The target is a YbaB/EbfC DNA-binding family protein from Segniliparus.

Target sequence: MAEKSMTEPQQRSASPPPRKLATPEDFMPQFGVDVKEVIRLAKARLEKMYATEEALKKIRVRHTSEDEACTVEVDGMGKLLSLSLNHRISNLSGPEVGALVAKTCADAARSALIQFNDIVDEFNDTIHDDANFSREKYPDVY

Starting minibinder: MSIFSKLKKGAKETYEDTKKLVKSAEKLAKESGISSEELKKLIEEAREIIKEIEEKLKRLISLA

Folding the sequences together gives this model.
């Protein structure tokens, strides 16, 4: 149980006019602090969702084929952002250029997927740490 | 297993866990019997943050 919220008021020395019992006002700062901490935690979680979205949106993978004839750039979704071919394709047929481009894009997308997955894994780890902290601090709710 | 399923799961977990956290603050306020205007404003602020988290959840899912 939350030992500070609903348990017996923490021991208080009687003030010079004897006070028989602690009043609700004696605990108002503690409850106000706990609510402010809840707001801080909620804001931090929102900020982490924002940071995750930004990190995913910033993924850019530039990959160059082994023969250096094709360079692509993709985003975190594997969307083709740029494609560059150079003179080395002069010796390739149309189907060979098509295969080269497809492979270069696939390799770039694979790298982008790895980065995407790493960002998502870090986000999920952070969320699990946040949930564990909250459960320890507010066990009566969890 | 898809990467989007993992993102959706994490974002939904964030939303649900934060709703529980805010509910605990509402419970504390109710059980204390304290009904100050300051405490009411803080609870409303927490509810606004929950709405923002829900909107961000929708945006993260739409990245798919």
């Amino acid at each position: 149980m939350a030992e500070k919220s609903m348990t017996e008021p923490q021991q208080r020395s009687a003030s010079p006019p004897p006070r028989k019992l602690a009043t609700p006002e004696d605990f108002m700062p503690q409850f106000g602090v706990d609510v402010k901490e809840v707001i801080r935690l909620a804001k931090a979680r929102l900020e982490k969702m924002y940071a995750t979205e930004e990190a995913l949106k910033k993924i850019r993978v530039r990959h160059t084929s082994e023969d250096e004839a094709c360079t692509v750039e993709v985003d975190g979704m594997g969307k083709l952002l740029s494609l560059s071919l150079n003179h080395r394709i002069s010796n390739l047929s149309g189907p060979e250029v098509g295969a080269l481009v497809a492979k270069t894009c696939a390799d770039a997308a694979r790298s982008a997927l790895i980065q995407f997955n790493d960002i998502v894994d870090e986000f999920n780890d952070t969320i699990h740490d946040d949930a564990n902290f909250s459960r320890e601090k507010y066990p009566d709710v969890y | 297993m898809s990467i989007f399923s993992k993102l959706k799961k994490g974002a939904k977990e964030t939303y649900e866990d934060t709703k529980k956290l805010v509910k605990s603050a509402e419970k504390l306020a109710k059980e204390s019997g304290i009904s100050s205007e300051e405490l009411k404003k803080l609870i409303e602020e927490a509810r606004e943050i929950i709405k923002e988290i829900e909107e961000k959840l929708k945006r993260l899912i739409s990245l798919a």

All structures and binding changes described here were computed, and none was measured at the bench.

The first mutant, Ala25→Val in the binder's first helix, was predicted to bind more strongly than the starting design. Alanine had touched the target's Val38, whereas valine met its Phe31, and nearby binder Leu21 traded target Leu41 for Val141 and Tyr142. The larger side chain probably filled this hydrophobic region better. This mutant became the template, the best design so far, on which the next replacement was made.

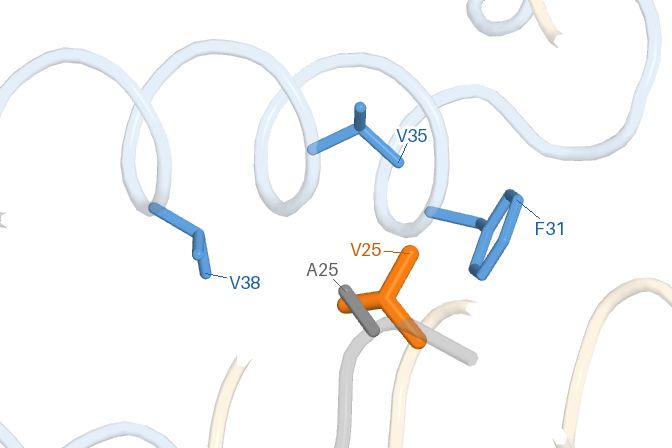
Ala25→Val near target Phe31, Val35 and Val38, with the old side chain in gray, the new one in orange and target residues in blue. Throughout, dashed lines are the polar contacts of just the one model drawn; only those that persist from model to model count as bonds in the text.

Ile49→Leu, in the second helix, was favored by the calculation. Leucine kept the contacts with target Ala42 and Lys43 and added Ile39, while binder Val25 and Ile53 picked up target Val38 and Ala42, respectively. The two side chains are isomers, so the gain likely came from shape, with leucine branching farther from the backbone. Leu49 joined the template.

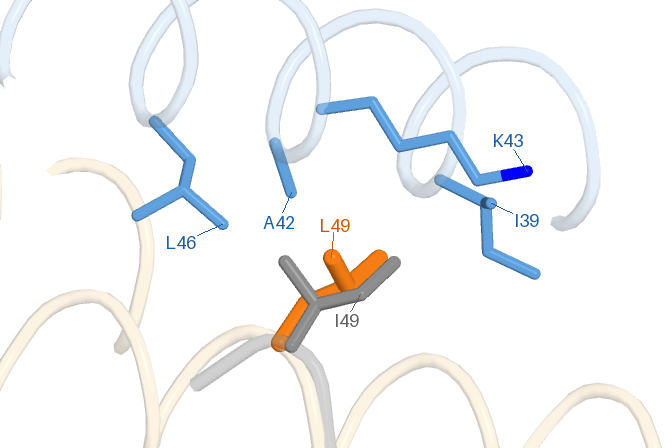
Ile49→Leu beside target Ile39, Ala42, Lys43 and Leu46.

With Glu38→Phe, also in the second helix, predicted binding was weaker. Glutamate had rested against target Pro24 and formed a salt bridge with target Lys36. Phenylalanine retained only the proline contact, so the ring apparently offered nothing to make up for the lost charge pair. Glu38 stayed.

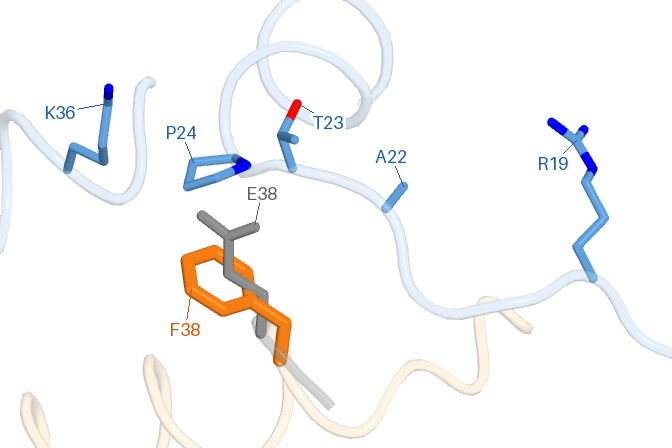
Glu38→Phe with target Arg19, Ala22, Thr23, Pro24 and Lys36.

The Leu21→Thr mutant, in the first helix, ranked lower. Leucine had reached the target's Val38, Tyr138, Val141 and Tyr142, but threonine touched only Val38, and binder Val25 lost its own contact with that residue. A short, polar side chain seemed unable to span this hydrophobic cluster, and the template kept its leucine.

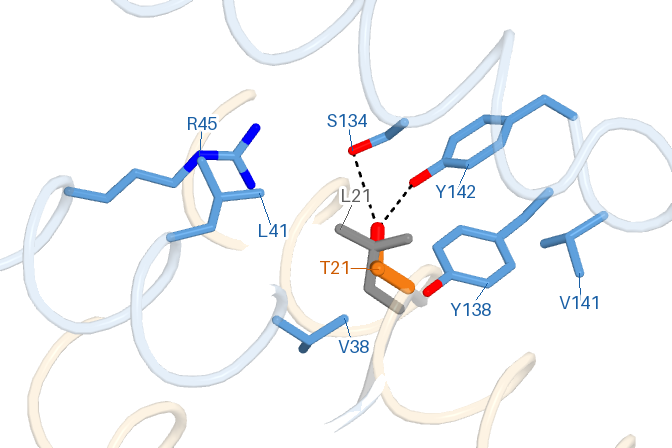
Leu21→Thr among target Val38, Leu41, Arg45, Ser134, Tyr138, Val141 and Tyr142.

Leu42→Ile, in the second helix, was disfavored. Both side chains lay against target Val35 and Ile39, but only leucine also reached Lys36. As at binder position 49, leucine's shape appeared to fit this target helix better than that of its β-branched isomer. The replacement was dropped.

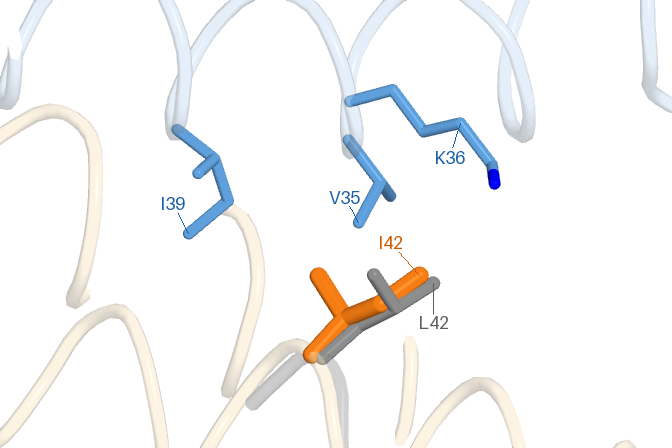
Leu42→Ile against target Val35, Lys36 and Ile39.

A double mutant combined Ile3→Phe, at the start of the first helix, with Leu42→Ala, and it ranked far lower. Phe3 kept target Leu113 and Phe116 but lost Asn117. Ala42 of the binder only grazed target Val35 and Ile39 and no longer met Lys36. Stripping back that leucine was a plausible cause, given the previous mutant, but neither replacement was tested alone. Neither was kept.

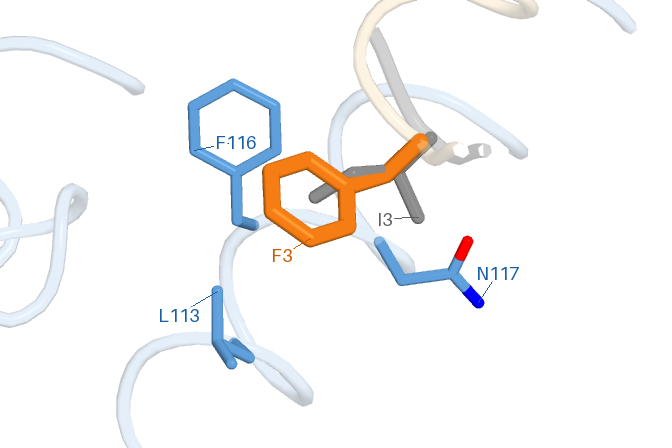
Ile3→Phe near target Leu113, Phe116 and Asn117.

Asp17→Ile in the first helix, together with Leu49→Glu in the second, was predicted to destabilize the complex greatly. Ile17 gave up a salt bridge with target Arg45 and a side-chain hydrogen bond to Tyr142, although it still touched both and added Ala131. Glu49 lost target Ile39 and put a charge where leucine had made nonpolar contacts. Either mismatch could have contributed, and the template was left unchanged.

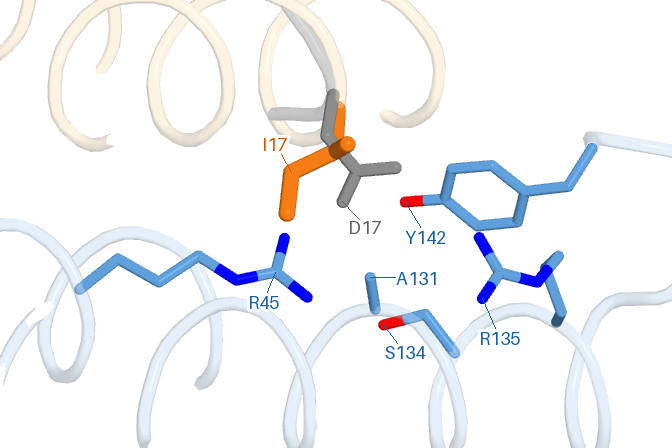
Asp17→Ile with target Arg45, Ala131, Ser134, Arg135 and Tyr142.

The calculation strongly disfavored Leu7→Gln in the first helix. Leucine had sat against target Phe116, Val120 and Phe123, a wholly hydrophobic patch. The mutant could not be placed reliably on the target, so its contacts could not be read. A polar amide would probably pay to shed its water there without finding hydrogen-bond partners. Leu7 was retained.

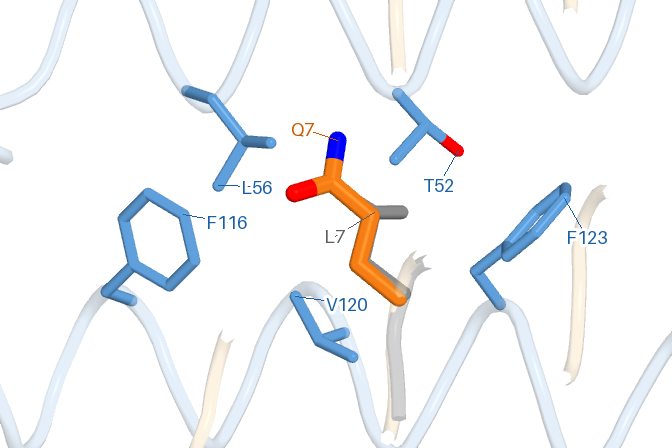
Leu7→Gln with target Thr52, Leu56, Phe116, Val120 and Phe123.

Phe4→Tyr, near the binder's N-terminus, left predicted binding essentially unchanged. Either ring lay against target Met77 and Phe116, and the added hydroxyl found no hydrogen-bond partner on the target. The site seemed to accept both aromatics equally, and Phe4 remained.

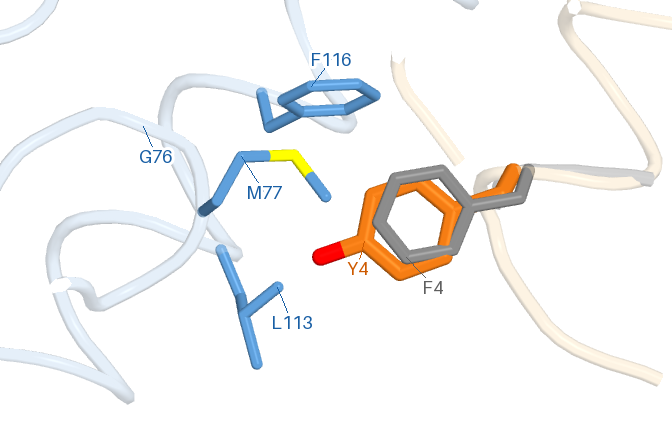
Phe4→Tyr beside target Gly76, Met77, Leu113 and Phe116.

Predicted binding was much weaker with Ala46→Ile in the second helix. Alanine had only brushed target Ile39, which might suggest room to grow, yet the mutant gave no trustworthy model of the complex. Isoleucine may have been too bulky for the gap between the helices, or may have disturbed the binder's own fold. The template kept alanine.

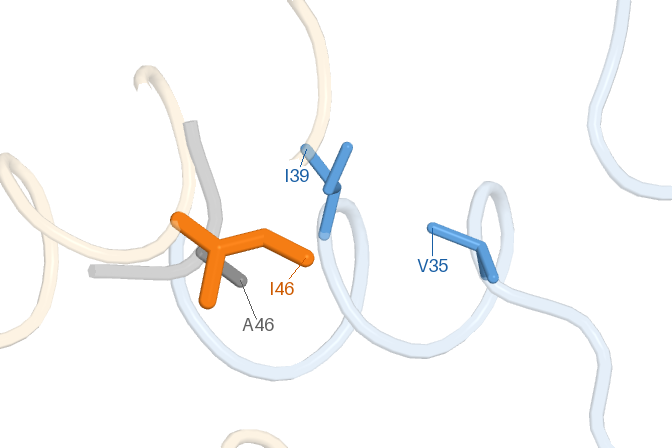
Ala46→Ile near target Val35 and Ile39.

Lys56→Ile, late in the second helix, was predicted to stabilize the complex. Lysine had lain along target Met49, Tyr50 and Glu53, forming a salt bridge with the last. Isoleucine touched the same residues without the bridge, and binder Val25 gained target Val33. Nonpolar coverage of the methionine and tyrosine was apparently worth more than the charge pair. Ile56 was carried forward.

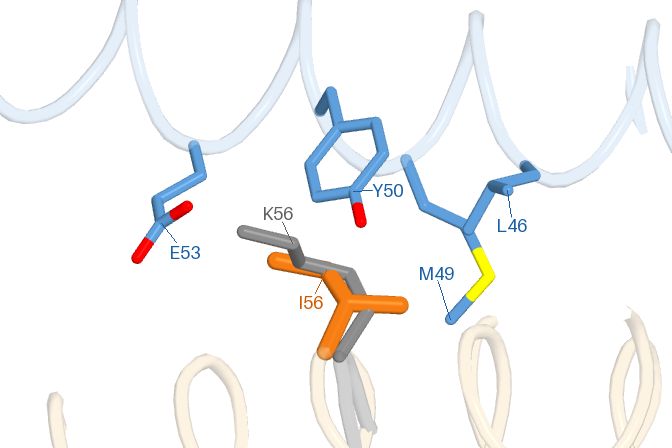
Lys56→Ile against target Leu46, Met49, Tyr50 and Glu53.

The Lys20→Thr mutant, in the first helix, ranked about level with the template. Threonine touched target Tyr142 just as lysine had. Nearby, binder Asp17 gained a salt bridge with target Arg135, while binder Leu21 lost Val141. Neither lysine's length nor its charge seemed essential, and the replacement was not adopted.

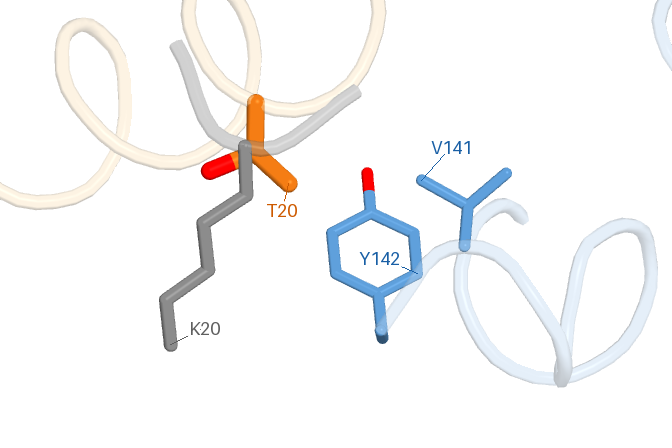
Lys20→Thr next to target Val141 and Tyr142.

Gly10→Ile, also in the first helix, made no real difference to predicted binding. Glycine had been in marginal contact with target Phe123, Asn124 and Ile127, and isoleucine settled properly against the first two. However, binder Lys6 lost its hydrogen bonds to target Asn117 and Asn124, and binder Thr14 lost Met49. These losses may have canceled the added packing. Gly10 stayed.

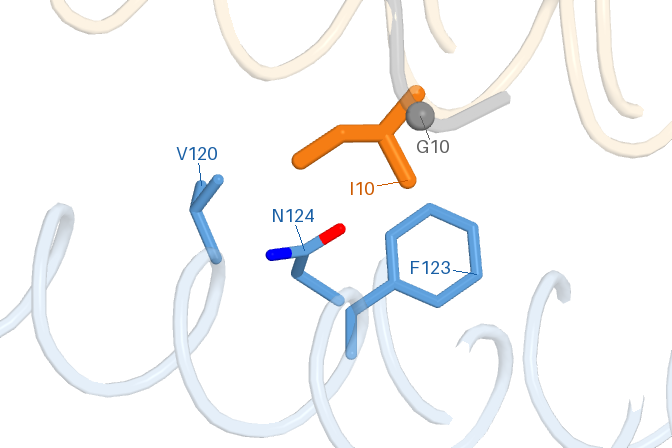
Gly10→Ile with target Val120, Phe123 and Asn124.

The calculation was indifferent to Glu45→Lys in the second helix. The contact with target Ile39 survived, but a salt bridge with target Lys43 gave way to two positive charges close together. That this cost so little suggested a minor role for the bridge, perhaps because flexible, solvated side chains can accommodate each other. The template kept Glu45.

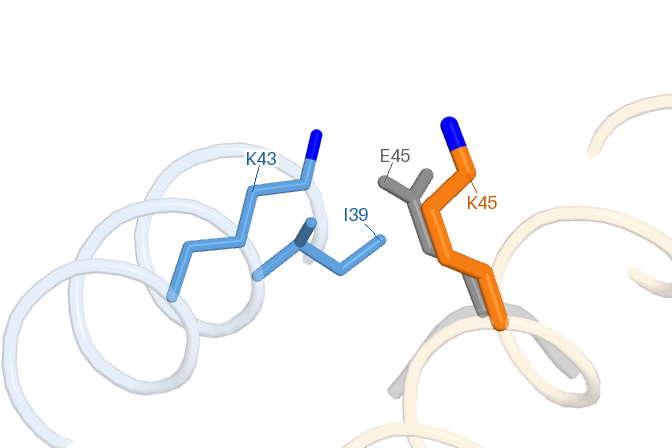
Glu45→Lys beside target Ile39 and Lys43.

Leu28→Gln in the first helix, paired with Glu52→Lys in the second, ranked higher. Glutamine preserved leucine's contacts with target Phe31 and Val33 and added hydrogen bonds to the backbone of Gly32 and Val33. A loop like this one leaves backbone groups available to an amide. Lys52 touched target Leu46, as glutamate had. The new hydrogen bonds were the more visible explanation, but no single mutant separated the two replacements. Both entered the template.

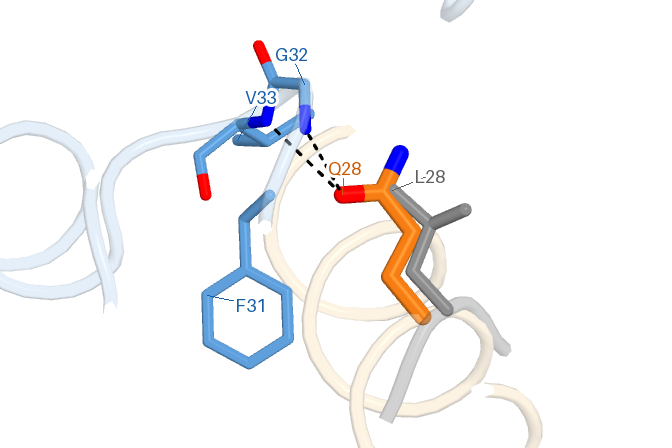
Leu28→Gln at target Phe31, Gly32 and Val33.

With Asp17→Ser, predicted binding stayed about the same. In this template the aspartate formed its salt bridge with target Arg135. Serine lost it but hydrogen-bonded to target Arg45 and Tyr142, so a small polar residue could apparently stand in for the charge. Loss of that charge alone was therefore an unlikely explanation for the earlier Ile17/Glu49 result. Asp17 was retained.

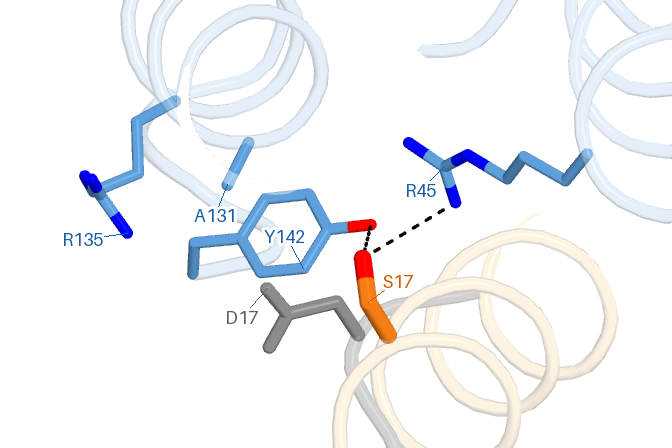
Asp17→Ser among target Arg45, Ala131, Arg135 and Tyr142.

Ile34→Pro, in the loop between the binder's helices, ranked on a par with the template. Isoleucine had touched target Phe31. Proline instead met the target's Leu21 and made a backbone hydrogen bond with its Ala22, as did binder Ser36, while binder Gln28 and Leu39 lost Phe31. One set of contacts seemed to have been exchanged for another of similar worth, and Ile34 stayed.

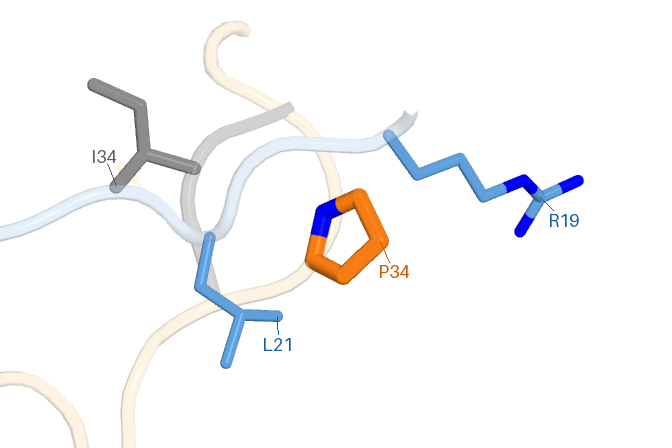
Ile34→Pro near target Arg19 and Leu21, with the old binder superimposed on the new pose.

The best design overall carried Ala25→Val, Leu28→Gln, Ile49→Leu, Glu52→Lys and Lys56→Ile. It ranked far higher than the starting design, and its interface was predicted with confidence.

Final minibinder: MSIFSKLKKGAKETYEDTKKLVKSVEKQAKESGISSEELKKLIEEARELIKKIEEILKRLISLA

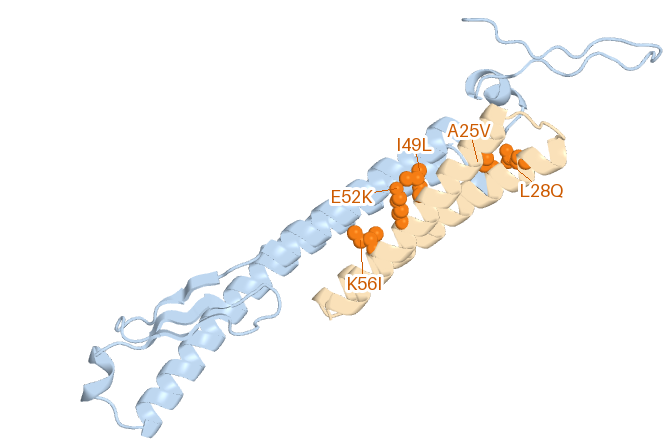
The whole final complex, with the target in pale blue, the binder in pale orange and the side chains that differ from the start as orange spheres.

Taken together, the predictions favored well-fitted hydrophobic side chains on both binder helices. On the first, that meant Leu7 against target Phe116, Val120 and Phe123, Leu21 against Val38, Tyr138, Val141 and Tyr142, and Val25 near Val33, Val35 and Val38, with either phenylalanine or tyrosine at position 4. On the second, leucine was preferred to isoleucine at positions 42 and 49, which flank target Ile39, and isoleucine was preferred to lysine at 56, over target Met49 and Tyr50.

Polar residues suited the places where the target offered partners: aspartate or serine at binder position 17, near the arginines and Tyr142, and glutamate at 38, near Lys36. Gln28 beside the target's Gly32 and Val33 backbone was favored too, though only tested together with Lys52. Salt bridges were not uniformly valuable, since those from binder positions 17, 45 and 56 could be given up without a predicted penalty, and positions 10, 20 and 34 also tolerated the replacements tried. The predictions argued against polar side chains at binder positions 7 and 21, β-branching at 42, an aromatic ring in place of Glu38, and added bulk at Ala46.